# Shaping a nanobody against a PaaI family thioesterase

The target is a PaaI family thioesterase from Oceanicaulis: MSLDIRLDAMRAELDGAVSRDTFWAKLKARIAILEEDRAVLDLAPAGSRCNLAGVVHGGESAAMLDQTCGLAANATAEGRWVTGKAELVYRAPVPGQTVIICEARVTHRTGRQARVEGTVRAVDDDTALVTARMTFIRLREQN

The starting binder is this nanobody, numbered sequentially along its chain: DVQLQASGGGSVQAGGSLRLSCVASQNLSSNSVVGWYRQVPGSQRERVALILRDYIDYAGSVEGRFTISRDNAKNSIYLQMNNLKPEDSAVYYCRAGLDGTYWGQGTQVTVSS

Modelled complex:
């Protein structure tokens, strides 16, 4: 399967998931960039992802990063890549009242593993508020 | 690269209006962030308004007086500024993009009392 066909299929699957009761729909995210080894999501403000202080819950930040890094890991011509390991650093509170940008890029890929780095930031601030170092594992293909 | 060309600044008396325009050298995707920022000497650049898809946000100091808009067919971003105040005097910058943020050249707005 060509990379372009793979990327189009990924976009179509997520577009179809928006109208269903899926995790993607609950995330209220949209694909801003999806290209080889790279994904960027934008996320509109949503109270449902915030704690009582109006800060994005740490679990929501983890979910954003897993989703975005997973898109980046799977943005390759072949293989289905799933989360194997995640290391997250919560550097500063993520504001809940602005657009959030979650970015992911594959930094190293073998035939079996992809290392992916991700960041969460506010839309108009380059400061990384949460960072991730993740390892994705290529699933074995069955006939 | 995207290049942005801002225009429409000038001098106006308090209570007046100006319309800023910013033309991009390339088609801007509907999922790009576009916005207007301003800066006075000695201060940090501050957000005035931005659009991302159907989300629009204004700084509290300009809400109700300024209107941001975009025309994707013309690759253009606008800022309609009404009921201008001396506090609005600044260099205004347009911004576009999500990855590799692109800035226009500033356009001076001066509001005299």
């Amino acid at each position: 399967m060509s990379l372009d066909i793979r990327l189009d299929a990924m976009r179509a699957e997520l577009d179809g998931a928006v109208s269903r009761d899926t995790f993607w729909a609950k995330l209220k995210a949209r694909i801003a960039i999806l290209e080889e080894d790279r994904a960027v999501l934008d996320l509109a403000p949503a109270g449902s992802r915030c704690n009582l202080a109006g800060v994005v819950h740490g679990g929501e930040s983890a979910a954003m990063l897993d989703q975005t890094c997973g898109l980046a890991a799977n943005a390759t011509a072949e293989g289905r890549w799933v989360t194997g390991k995640a290391e997250l650093v919560y550097r500063a509170p993520v504001p809940g009242q602005t657009v959030i940008i979650c970015e992911a890029r594959v930094t190293h890929r073998t035939g079996r593993q992809a290392r992916v780095e991700g960041t969460v930031r506010a839309v108009d601030d380059d400061t990384a508020l949460v960072t991730a170092r993740m390892t994705f594992i290529r699933l074995r293909e069955q006939n | 690269d995207v290049q942005l060309q801002a225009s429409g600044g000038g001098s106006v008396q308090a209570g007046g209006s100006l319309r800023l325009s910013c033309v991009a050298s390339q088609n801007l995707s509907s999922n790009s962030v576009v916005g207007w920022y301003r800066q006075v000497p000695g201060s940090q650049r501050e957000r005035v308004a931005l659009i991302l898809r159907d989300y629009i946000d204004y700084a509290g100091s300009v809400e109700g007086r300024f209107t941001i808009s975009r025309d994707n067919a013309k690759n253009s971003i606008y800022l309609q500024m009404n009921n201008l105040k001396p506090e609005d005097s600044a260099v205004y910058y347009c911004r576009a993009g999500l990855d590799g943020t692109y800035w226009g050249q500033g356009t001076q707005v001066t509001v005299s009392s």

All structures and binding changes here are computed predictions, and none is measured.

## The binder's CDR loops

Problem: Is predicted binding lower or higher after the binder substitution Tyr55Ile?

Solution: Lower. CDR2 trades an aromatic ring for a branched aliphatic side chain. Neither design can be placed reliably on the target, so contacts offer no explanation. The starting design remains the parent sequence, the best so far, on which the next variant is built.

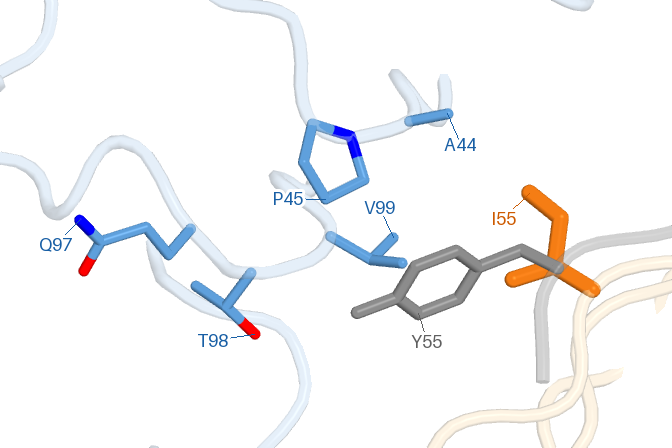
Tyr55Ile near target Pro45, Gln97, Thr98 and Val99, with the old side chain gray, the new one orange and target residues blue. Each close-up shows one of several predicted models, with close polar atoms joined by dashes; the description keeps to bonds found in a majority of the models.

Problem: How does the Val34Asp variant compare with the parent sequence in predicted affinity?

Solution: It falls short. A carboxylate replaces a hydrophobic side chain in CDR1 and might disturb the nanobody's own packing, but there is no dependable complex to inspect.

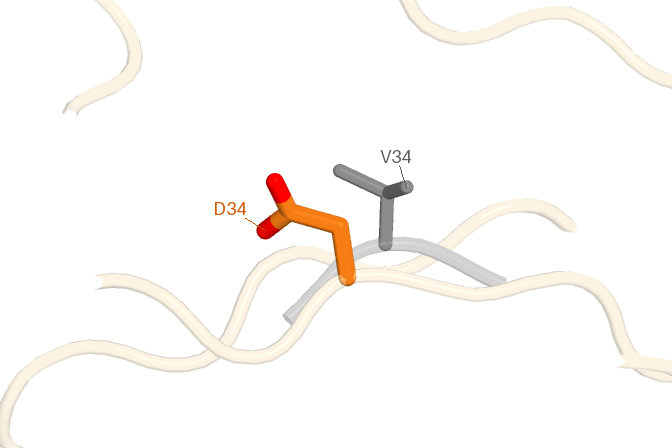
Val34Asp, with no target residue close enough to draw.

Problem: In which direction does Arg95Gln push modelled binding?

Solution: Downward, so Arg95 stays. The substitution removes a positive charge from CDR3, though the uncertain docking leaves any partner for that charge unknown.

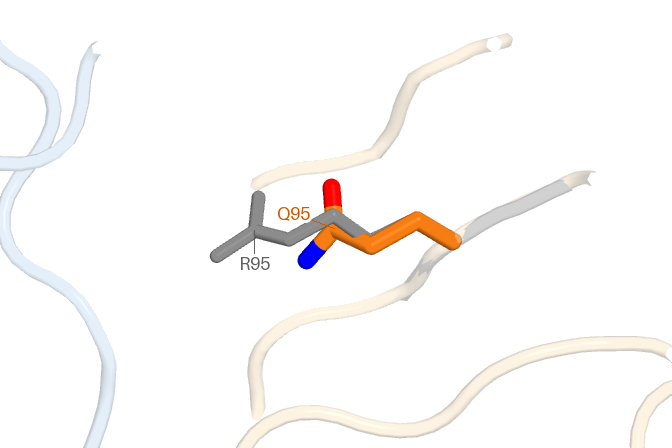
Arg95Gln, with the old binder laid onto the new pose and no target residue within drawing range.

## CDR2 and its fellow loops

Problem: Is Leu52Thr/Leu98Ile expected to bind more strongly, more weakly, or no differently?

Solution: More weakly. CDR2 receives a smaller, polar residue and CDR3 a differently branched one. The binding geometry is unresolved, and the two effects cannot be separated.

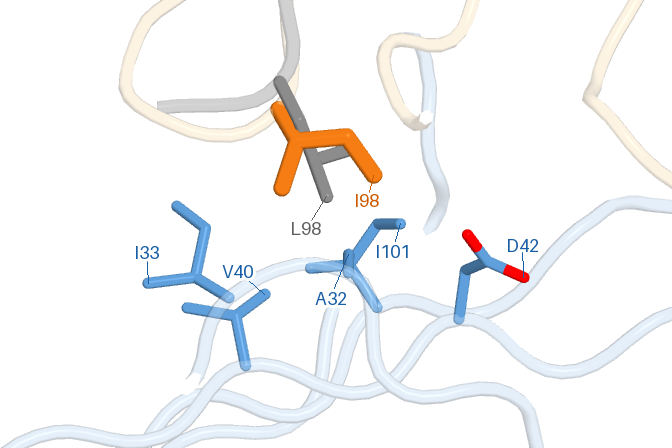
Leu98Ile near target Ala32, Ile33, Val40, Asp42 and Ile101.

Problem: Does Arg53Gln/Leu98Phe leave computed binding lower or higher?

Solution: Lower. CDR2 loses a charge while CDR3 gains a ring, and no trustworthy arrangement emerges to show which matters. The parent sequence is still the starting design.

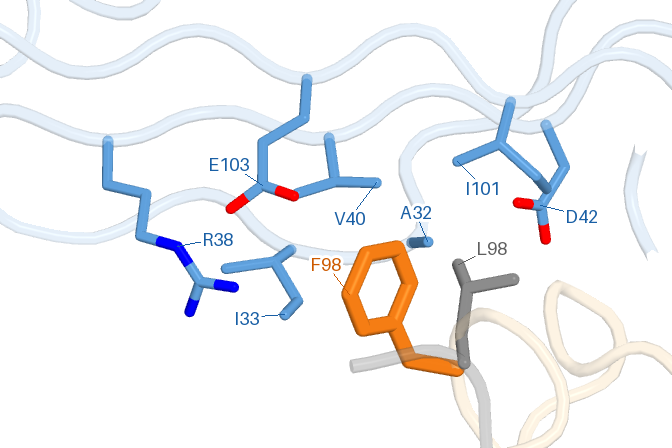
Leu98Phe near target Ile33, Arg38, Val40 and Ile101.

Problem: How does Leu52Tyr stand against the parent sequence in predicted affinity?

Solution: It outperforms it by a wide margin and is carried forward. With leucine the binder has no clear placement; with tyrosine it settles against the target's strands and adjoining loops. Tyr52 hydrogen-bonds to target Asp42 and rests against Asp42, Val99, Ile101 and Val123. Tyrosine probably suits this mixed patch because its ring covers hydrophobic side chains while its hydroxyl satisfies the carboxylate beside them.

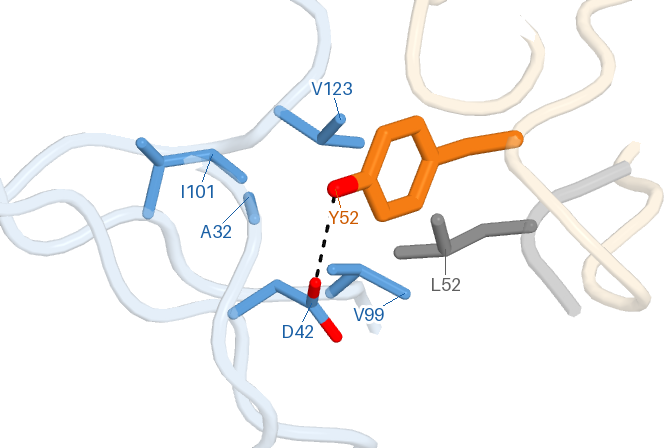
Leu52Tyr among target Ala32, Asp42, Val99, Ile101 and Val123.

Problem: Which way does Asn31Val/Tyr55Phe move predicted binding?

Solution: Upward, and both substitutions join the parent sequence. In CDR1, Asn31 hydrogen-bonds to the backbone of target Ala32, whereas Val31 packs against that residue. In CDR2, Phe55 gives up tyrosine's hydrogen bonds to target Thr98 and the Gln97 backbone, keeps touching Thr98 and Val99, and adds Pro45. Nonpolar contact seems a good exchange for these hydrogen bonds, although neither substitution can be credited alone.

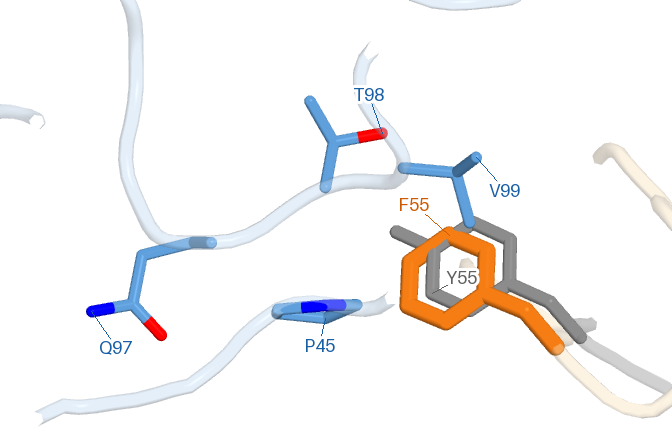
Tyr55Phe beside target Pro45, Gln97, Thr98 and Val99.

## The CDR3 edge

Problem: Where does the prediction put Leu98Phe: stronger binder, weaker binder, or no change?

Solution: Essentially no change, and Leu98 stays. Leucine touches target Ile101, and its backbone hydrogen-bonds to target Arg121. Phenylalanine spreads across target Ile33, Val40 and Ile101 without that bond, while binder Val33 loses contact with target Val123. The gains and losses may cancel.

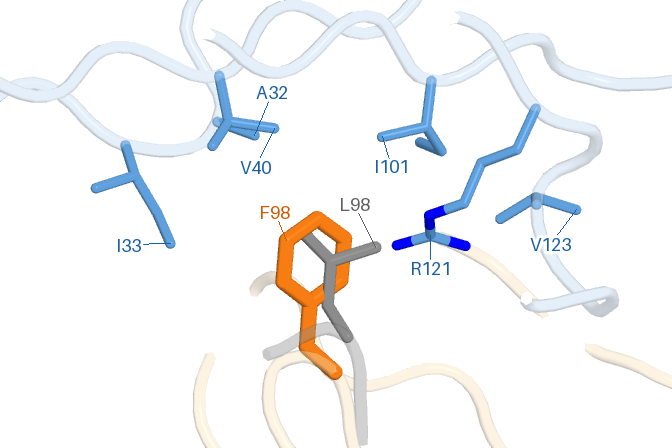
Leu98Phe near target Ile33, Val40, Ile101 and Arg121.

Problem: Is modelled binding lower or higher after Asp99Asn?

Solution: Lower. Binder Asp99 forms a salt bridge with target Arg38, but the similarly sized, neutral asparagine finds no lasting partner. Binder Leu98 also leaves target Ile101, while binder Arg95 gains a hydrogen bond to the target's Asp124 backbone. The negative charge appears to matter, and Asp99 is retained.

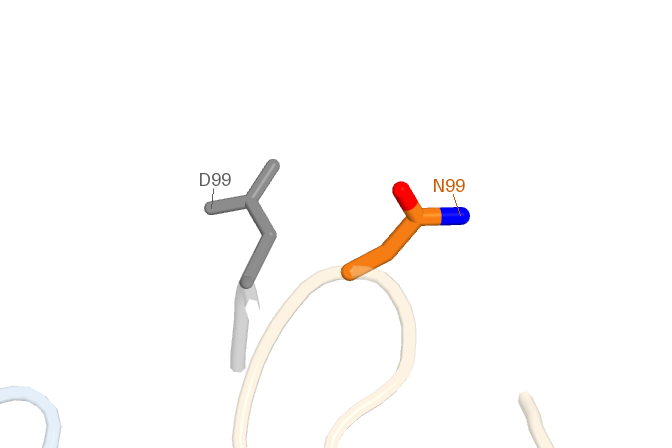
Asp99Asn, with the old binder laid onto the new pose and no target residue near enough to show.

## The strand face around target Asp42

Problem: How does Tyr52Phe/Leu98Ile compare with the parent sequence in expected affinity?

Solution: It falls far short, and the binder no longer docks convincingly. Phe52 lacks the hydroxyl that bonds to target Asp42, and Ile98 reshapes a side chain that meets target Ile101. Since position 98 tolerates phenylalanine, the missing hydroxyl is the likelier cause, but isoleucine is not tested alone and may contribute.

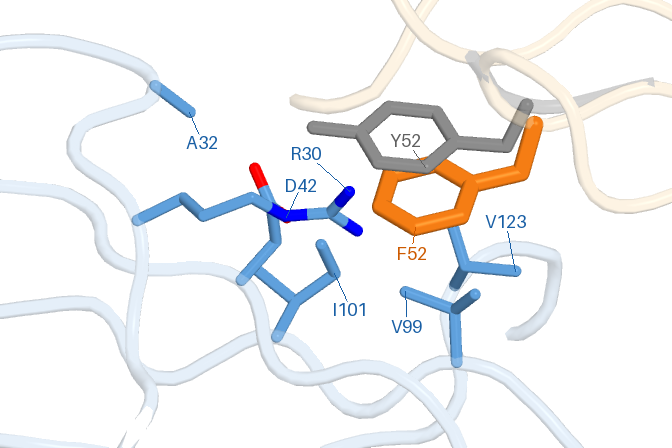
Tyr52Phe, laid onto the earlier design's pose, near target Asp42, Val99, Ile101 and Val123.

Problem: In which direction does Arg53Gly/Phe55Tyr push computed binding?

Solution: Sharply downward, leaving no reliable placement. In the parent sequence, Arg53 forms a salt bridge with target Asp42, hydrogen-bonds to the target's Ile31 backbone, and lies against target Arg30 despite their like charges. Glycine removes that side chain and loosens the loop. Tyr55 is compatible with docking in the Leu52Tyr variant, so suspicion falls mainly on losing the arginine.

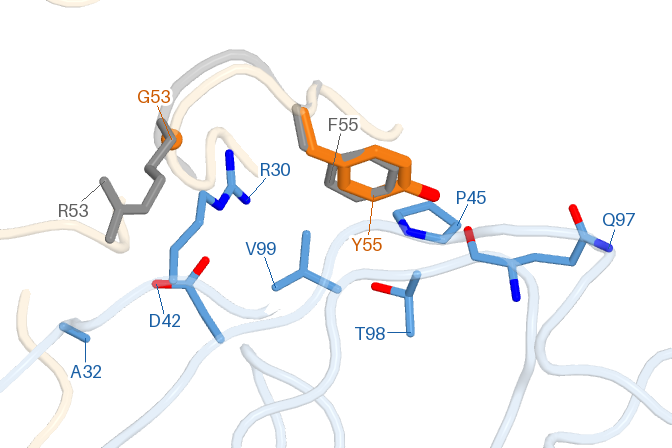
Arg53Gly/Phe55Tyr, laid onto the earlier design's pose, near target Arg30, Asp42, Pro45, Thr98 and Val99.

Problem: Is Tyr52Asp/Arg95Tyr predicted to be stronger, weaker, or unchanged?

Solution: Much weaker, with its position on the target unresolved. Asp52 removes the ring and would put a negative charge beside target Asp42, plausibly repelling it. Tyr95 replaces an arginine that touches target Asp124, so either substitution could contribute. The parent sequence stands.

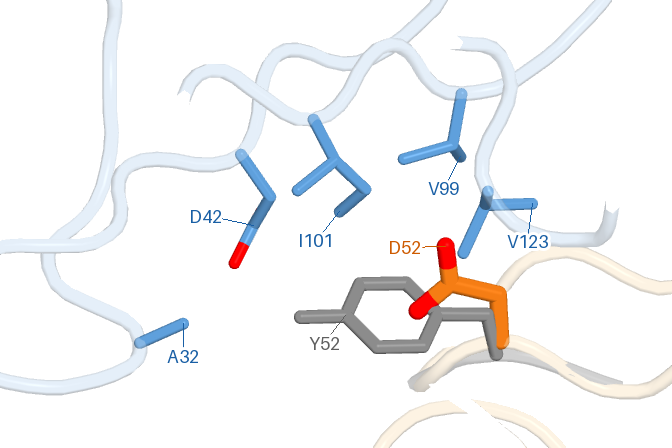
Tyr52Asp, laid onto the earlier design's pose, near target Asp42, Val99, Ile101 and Val123.

## The target loops bearing Val99 and Val123

Problem: Is predicted binding lower or higher with Val33Ile/Asp57Lys?

Solution: Higher, and this variant becomes the parent sequence. In CDR1, Ile33 keeps valine's contact with target Val123. In CDR2, Asp57 has no consistent partner, whereas Lys57 lies against target Asp124 and forms a salt bridge with it.

Elsewhere, framework Arg47 gains a hydrogen bond to the target's Asp124 backbone, binder Phe55 reaches target Val123, and binder Arg95 trades its contact with target Asp124 for a salt bridge with Asp126. Binder Leu98 lets go of target Ile101 and Arg121. Better charge matching with this acidic loop is a reasonable explanation, though the larger Ile33 may also help.

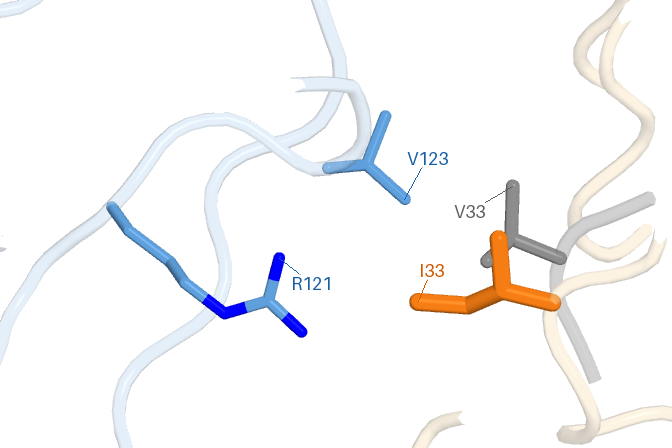
Val33Ile beside target Arg121 and Val123.

Problem: How does Phe55Trp/Lys57Arg compare with the parent sequence in modelled affinity?

Solution: It falls short and is set aside. Trp55 touches the same target residues as phenylalanine: Thr98, Val99 and Val123. Arg57 hydrogen-bonds to the target's Gln97 backbone instead of pairing with Asp124. Binder Leu50 loses target Val123, Tyr52 loses target Ile101, and Arg95 loses its bridge to target Asp126. New contacts join binder Ile33 and Arg95 to target Asp124, and binder Leu98 to target Ile101, but apparently do not compensate. Together, the bulkier side chains may shift the fit.

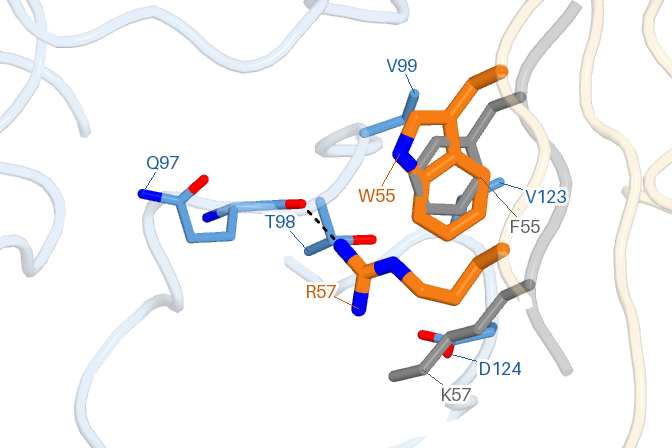
Phe55Trp/Lys57Arg near target Gln97, Thr98, Val99, Val123 and Asp124.

Problem: Which way does Arg53Asp/Phe55Gly send predicted binding?

Solution: Steeply downward, with no credible docking, and neither substitution is kept. Asp53 would face target Asp42 with a like charge where arginine forms a salt bridge. Gly55 removes the ring covering target Thr98, Val99 and Val123. Both changes could plausibly do harm.

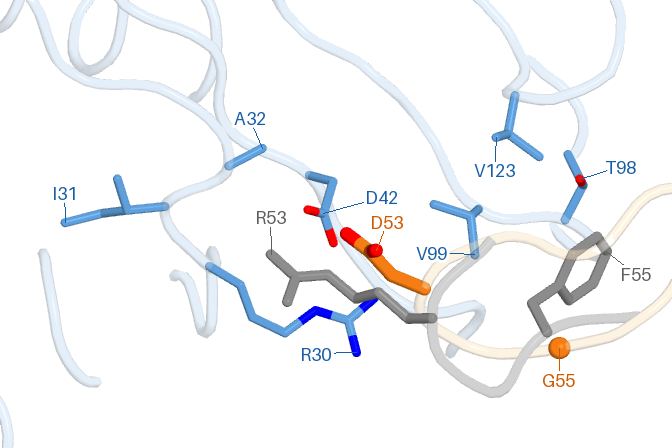
Arg53Asp/Phe55Gly, laid onto the earlier design's pose, near target Arg30, Asp42, Thr98, Val99 and Val123.

## The whole interface

The best design carries Asn31Val/Val33Ile/Leu52Tyr/Tyr55Phe/Asp57Lys. It is predicted to bind far better than the start, with moderate confidence in its modelled interface.

Its sequence is: DVQLQASGGGSVQAGGSLRLSCVASQNLSSVSIVGWYRQVPGSQRERVALIYRDFIKYAGSVEGRFTISRDNAKNSIYLQMNNLKPEDSAVYYCRAGLDGTYWGQGTQVTVSS

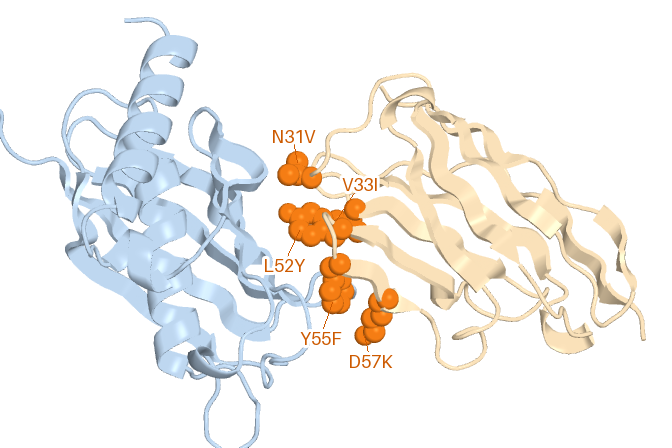
The final complex, with the target pale blue, the binder pale orange and side chains that differ from the start as orange spheres.

The predictions favor an interface centered on CDR2. Tyrosine at position 52 has the clearest support, offering a ring to target Val99, Ile101 and Val123 and a hydroxyl to Asp42. Beside it, they favor arginine at 53 to pair with the same aspartate, and phenylalanine at 55 to cover the neighboring loops. Binder Val31 and Ile33 provide nonpolar contact with target Ala32 and Val123, though support for positions 31, 33 and 53, and for Phe55, comes from paired substitutions.

Around this core, the predictions favor complementary charges: binder Arg47 and Lys57 against target Asp124, binder Arg95 against target Asp126, and binder Asp99 against target Arg38. They disfavor neutralizing Asp99, along with combinations that remove the Tyr52 hydroxyl, put aspartate at 52 or 53, put glycine at 53 or 55, or enlarge 55 and 57 together. A larger ring at position 98 brings no predicted gain.